Variants of a minibinder against a DUF4390 domain-containing protein

The target was a DUF4390 domain-containing protein from Betaproteobacteria.

Target sequence: MLALFMQLTLFAPAARAASEGIQIRSAELKLVDEVYQLNAQLTITLGATLEEAVKKGIALNFITEFEFQRRRWYWFNEEIAKVTRNTRLTYNPLLRQYLLAAGSQQLSFDTLDDALAALGEISAWPVLDRRLLYRRYSYVASLSMRMDVSQLPKPLQINAISSRKWDLESAPFVWSMSP

Starting binder sequence: MYLEVTVDGEKTERAKIENNKARVEIEYDGVTIVVNLKLMPDYASLEVKLIDDGEVVDKRYLAGPPDNVEATLKFFYPKNGVEVTVKMEDSESN

Every structure and effect on binding described here was a computed estimate, presumably reasonable but not measured.

Step 1. The mutation p.Ala63Glu replaced a small side chain in binder strand 6 that rested against target Val35, Pro126 and Leu128. The prediction: a worse binder. The variant could not be placed reliably on the target, probably because a long, charged side chain suited this nonpolar patch poorly. The starting design remained the baseline.

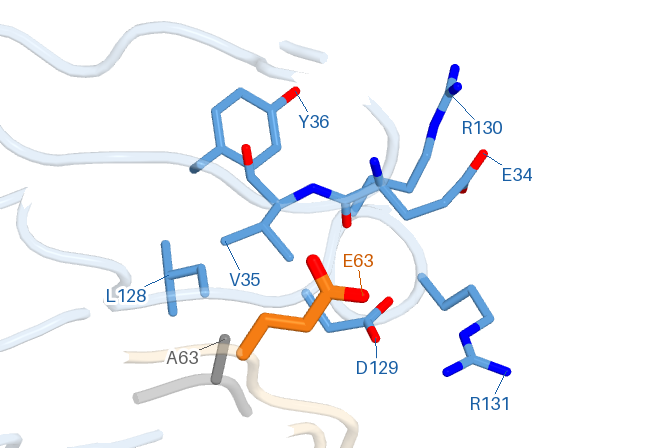
The p.Ala63Glu variant laid onto the baseline pose, with the old side chain gray, the new one orange and target residues, including Val35 and Leu128, blue. Each close-up shows one of several predicted models, with close polar atoms joined by dashes; only those that persist from model to model count as bonds in the text.

Step 2. In a binder loop, p.Phe76Pro removed an aromatic ring that lay against target Glu78. In silico, the mutation raised affinity, and the variant became the baseline. Pro76 only grazed Glu78. Binder Arg60 also lost its hydrogen bond to the target Ile80 backbone, while binder Leu62 and Ala63 eased away from target Ala81 and Pro126, respectively. These losses did not explain the gain, though proline may have usefully stiffened the loop.

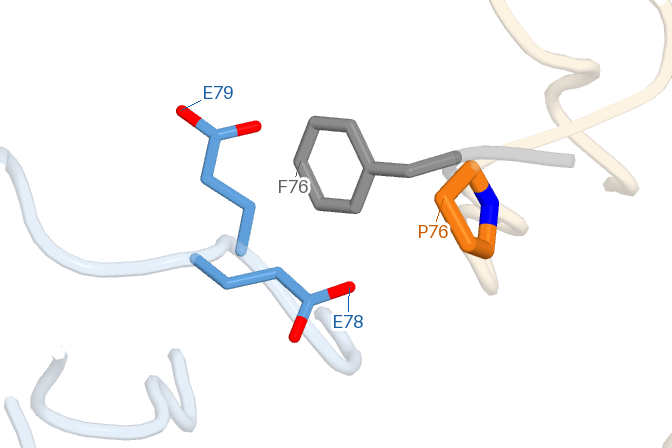
The p.Phe76Pro site beside target Glu78 and Glu79.

Step 3. The mutation p.Leu62Ser altered a strand 6 residue in light contact with target Ala81, Asp129 and Leu132. Against the baseline, it was predicted to leave a far poorer binder, and it was dropped. No dependable complex emerged. Despite its light contacts, leucine may have provided nonpolar cover that a small hydroxyl side chain could not.

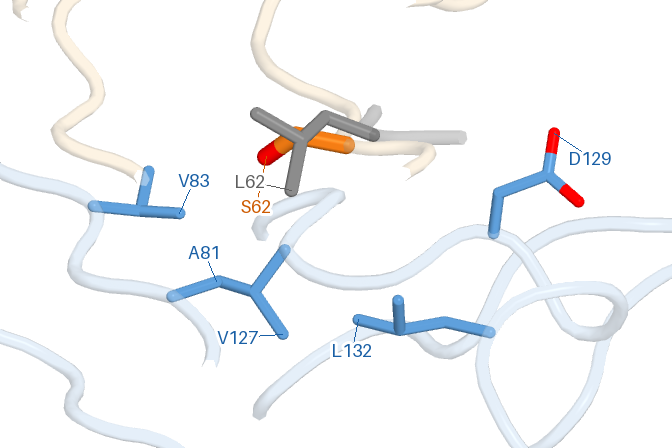
The p.Leu62Ser site among target Ala81, Val83, Val127, Asp129 and Leu132.

Step 4. Next along the interface, p.Tyr61Arg replaced a strand 6 ring that leaned on target Asp129 and Arg131. The change seemed to hurt predicted binding badly, and Tyr61 was kept. The binder's position became uncertain. Arginine might have paired with Asp129, but it plausibly sacrificed aromatic packing and brought a like charge close to Arg131.

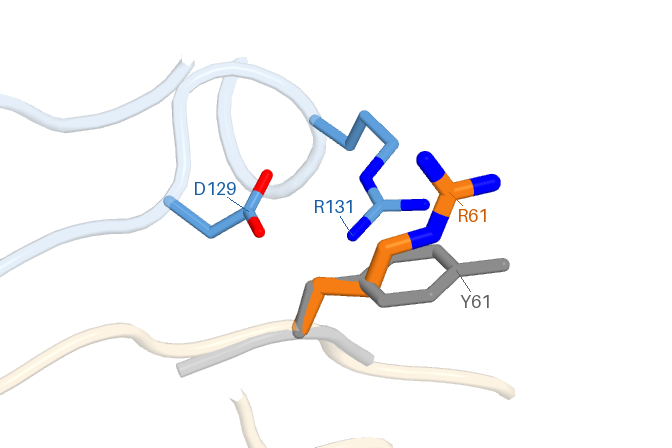
The p.Tyr61Arg variant laid onto the baseline pose, near target Asp129 and Arg131.

Step 5. In binder strand 7, p.Thr72Phe enlarged a residue whose backbone was hydrogen-bonded to that of target Lys82. Modeling suggested that the binder roughly retained its affinity, and the baseline stood. Phe72 kept the bond and added packing against target Lys82 and Thr84. The contacts lost at binder positions 60, 62 and 63 in step 2 returned, but binder Ala71 and Leu73 lost their packing, and binder Lys74 its backbone bond to target Ile80. Gains and losses may have canceled.

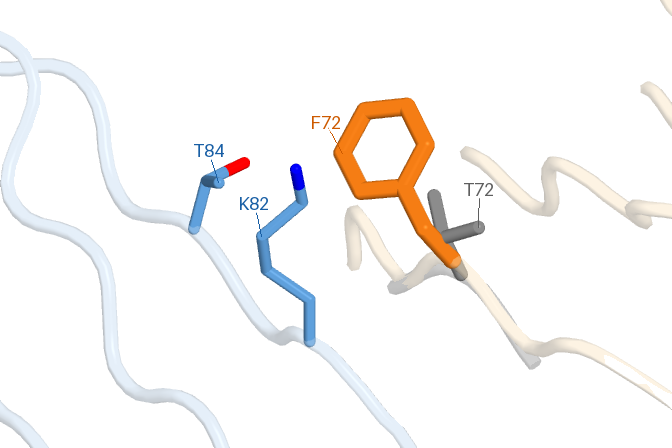
The p.Thr72Phe site beside target Lys82 and Thr84.

Step 6. The mutation p.Leu73Val shortened a strand 7 side chain that sat against target Ala81. In silico, affinity rose, and the mutation joined p.Phe76Pro in the baseline. Val73 merely brushed target Ile80 and Ala81, but binder Tyr61 gained a backbone hydrogen bond with target Asp129, and binder Leu62 and Ala63 again met target Ala81 and Pro126. The smaller, strand-favoring valine may have let neighboring strand 6 settle closer to the target.

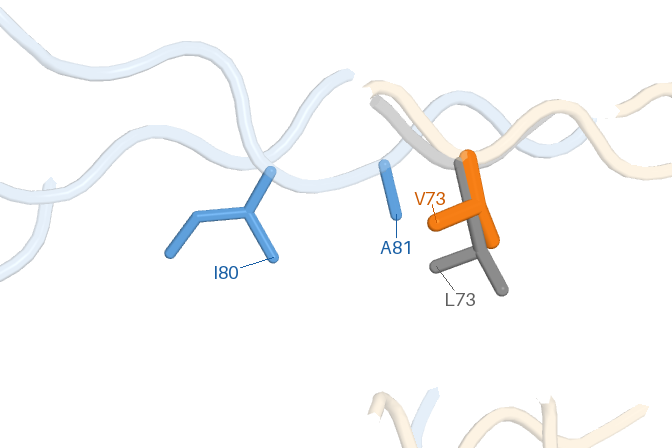
The p.Leu73Val site beside target Ile80 and Ala81.

Step 7. The mutation p.Glu70Ser changed a strand 7 residue that paired with the backbone of target Thr84 and hydrogen-bonded to target Asn86. Against the baseline, binding was predicted to be about unchanged, and Glu70 stayed. Serine preserved the backbone pairing and traded the Asn86 bond for one to Thr84, so one polar contact apparently stood in for another.

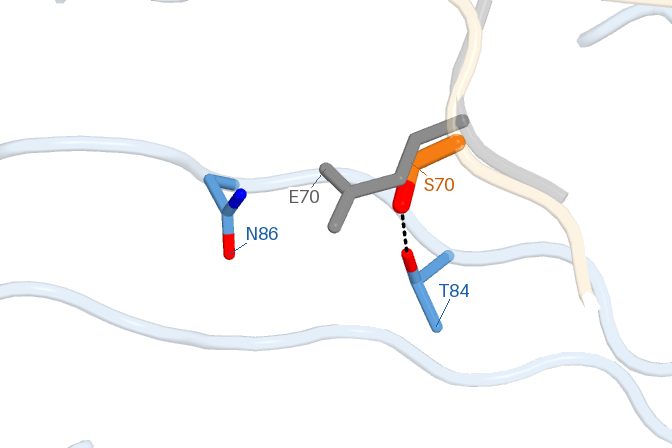
The p.Glu70Ser site beside target Thr84 and Asn86.

Step 8. At the same position, p.Glu70Asp kept the charge but shortened the side chain that reached target Asn86. The computed outcome: a far worse binder, which was set aside. It had no trustworthy bound arrangement. Lost reach alone was an unlikely cause, since serine had been tolerated. Aspartate holds its charge near the main chain and favors strands poorly, which may have disturbed the pairing with target Thr84.

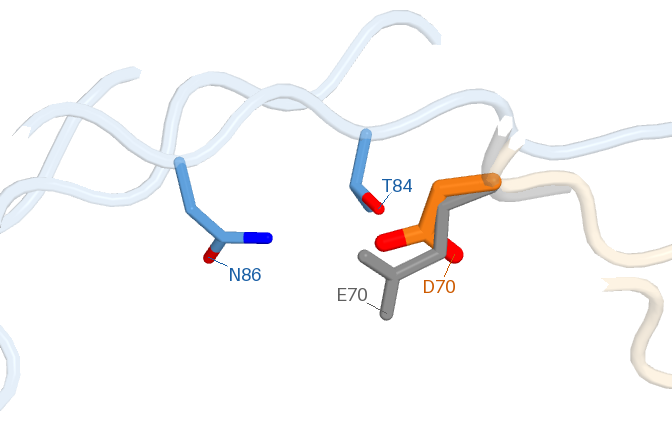
The p.Glu70Asp variant laid onto the baseline pose, near target Thr84 and Asn86.

Step 9. The mutation p.Val73Arg put a long, positive side chain where valine had lightly touched target Ile80 and Ala81. The change seemed to hurt modeled binding severely, and Val73 was retained. The complex could not be predicted with confidence. Arginine probably crowded this nonpolar spot and carried a charge that was costly to bury.

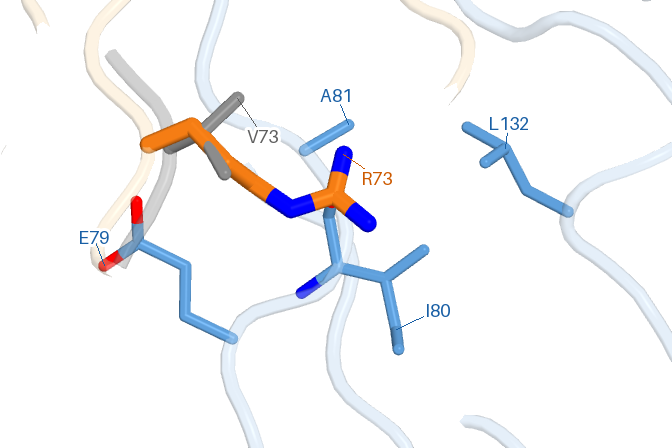
The p.Val73Arg site among target Glu79, Ile80, Ala81 and Leu132.

Step 10. With p.Glu70Lys, the binder residue bonded to target Thr84 and Asn86 reversed its charge. Modeling suggested that the binder lost much of its affinity, and the baseline was unchanged. No reliable docking resulted. Because neutral serine had sufficed, the added positive charge was a likelier cause than the missing negative one, perhaps through repulsion from target Arg85.

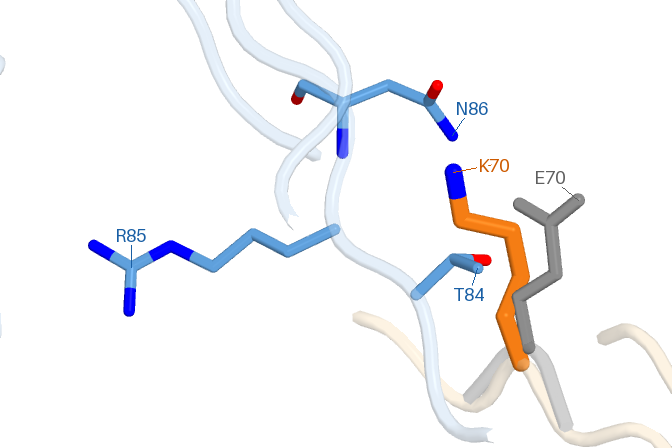
The p.Glu70Lys variant laid onto the baseline pose, near target Thr84, Arg85 and Asn86.

Step 11. The mutation p.Ala63Gly removed the methyl group from a residue that by now nestled among target Val35, Pro126, Val127 and Leu128 and shared a backbone hydrogen bond with Val127. Against the baseline, it was predicted to give a far poorer binder, and it was not kept. The binding mode was left unresolved. Glycine presumably emptied a small nonpolar niche and loosened the strand. Together with step 1, this suggested a site closely matched to alanine.

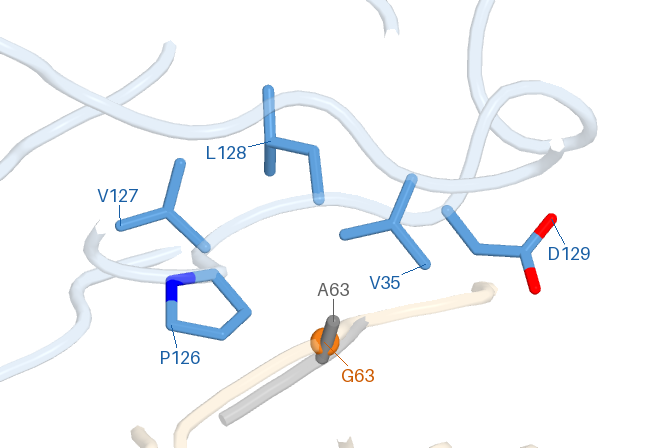
The p.Ala63Gly variant laid onto the baseline pose, near target Val35, Pro126, Val127 and Leu128.

Step 12. The mutation p.Thr72Gln lengthened the polar side chain of the residue paired with the backbone of target Lys82. In silico, affinity was essentially unaltered, and Thr72 remained. Glutamine made the same backbone bond and added nothing. As with phenylalanine, the main chain appeared to matter more here than the side chain.

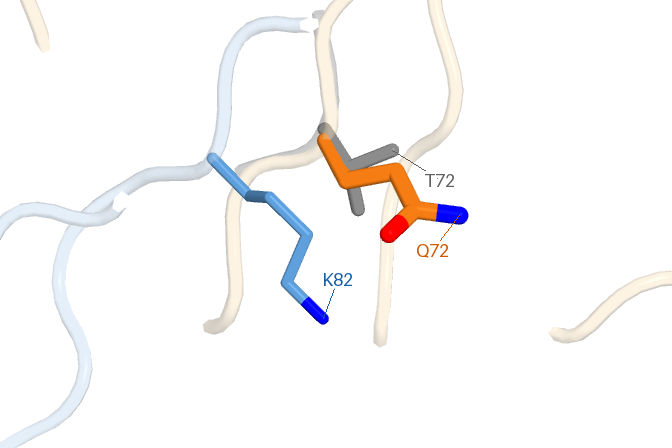
The p.Thr72Gln site beside target Lys82.

Step 13. In strand 7, p.Ala71Ser added a hydroxyl to a side chain that pressed against target Val83. The prediction: a far worse binder, so Ala71 was kept. The variant found no convincing place on the target. A hydroxyl facing valine would probably have shed water without gaining a hydrogen-bond partner.

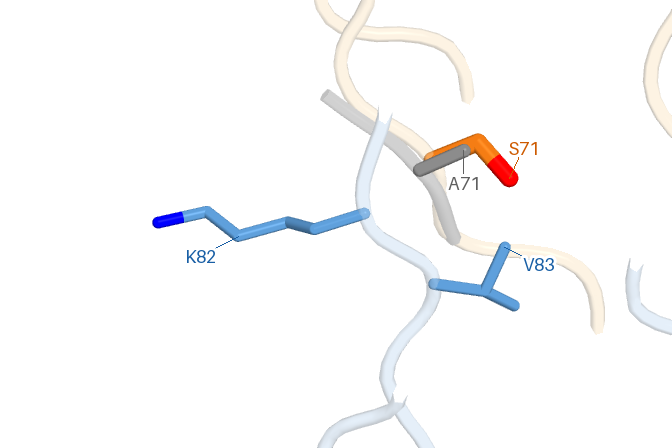
The p.Ala71Ser site beside target Lys82 and Val83.

Step 14. The mutation p.Leu62Asn exchanged the leucine now resting on target Ala81 for an amide of similar size. The change seemed to hurt predicted binding greatly and was discarded. No well-defined complex was obtained. Since serine had also fared badly, this position appeared to need nonpolar character and not just bulk.

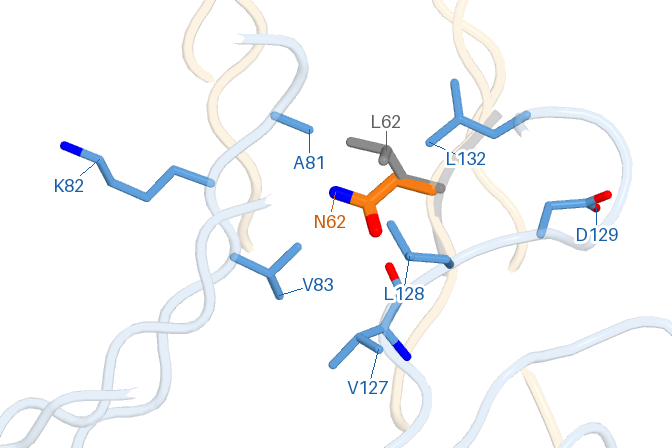
The p.Leu62Asn variant laid onto the baseline pose, near target Ala81, Val83, Val127 and Leu132.

Step 15. In the binder loop after strand 6, p.Pro65Asp replaced a ring that lay against target Trp125 and Pro126. Modeling suggested that the binder gained affinity, and the mutation was adopted. Asp65 gave up that packing and formed a salt bridge with target Arg85. The charge pair was presumably worth more than the nonpolar contact it replaced.

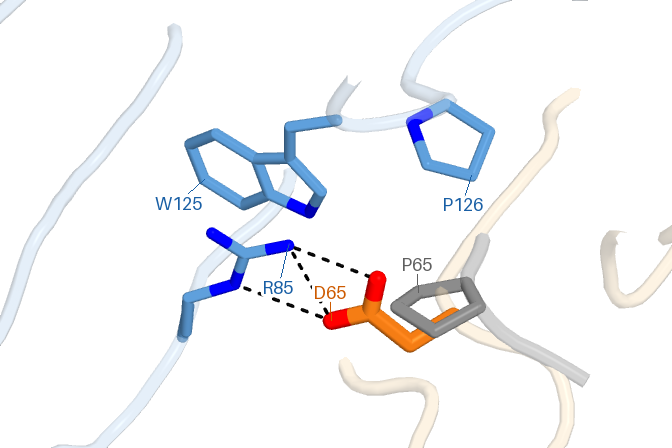
The p.Pro65Asp site among target Arg85, Trp125 and Pro126.

The best design overall combined p.Pro65Asp, p.Leu73Val and p.Phe76Pro. It was predicted to bind far better than the starting design, and its interface was modeled with confidence.

Final binder sequence: MYLEVTVDGEKTERAKIENNKARVEIEYDGVTIVVNLKLMPDYASLEVKLIDDGEVVDKRYLAGDPDNVEATVKFPYPKNGVEVTVKMEDSESN

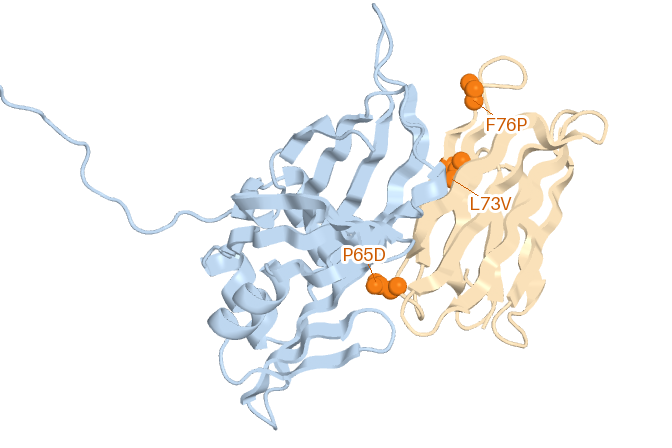
The whole final complex, with the target pale blue, the binder pale orange and the side chains of binder Asp65, Val73 and Pro76 as orange spheres.

The predictions favored a binder that paired two strands with the target's backbone. Binder Tyr61, Ala63 and Gly64 bonded to target Asp129, Val127 and Pro126, while binder Glu70, Thr72 and Lys74 bonded to target Thr84, Lys82 and Ile80. Along these binder strands, the preferred side chains were aromatic tyrosine at 61, nonpolar leucine at 62, small alanines at 63 and 71, and compact valine at 73. Binder Asp65 and Lys74 supplied salt bridges to target Arg85 and Glu79, and proline was preferred to phenylalanine at loop position 76.

Binder position 72 tolerated both aromatic and polar replacements, and position 70 accepted glutamate or serine. The predictions argued against aspartate or lysine at 70, arginine at 61 or 73, glycine at 63, and polar side chains at 62, 63 or 71, where the target offered a largely nonpolar surface.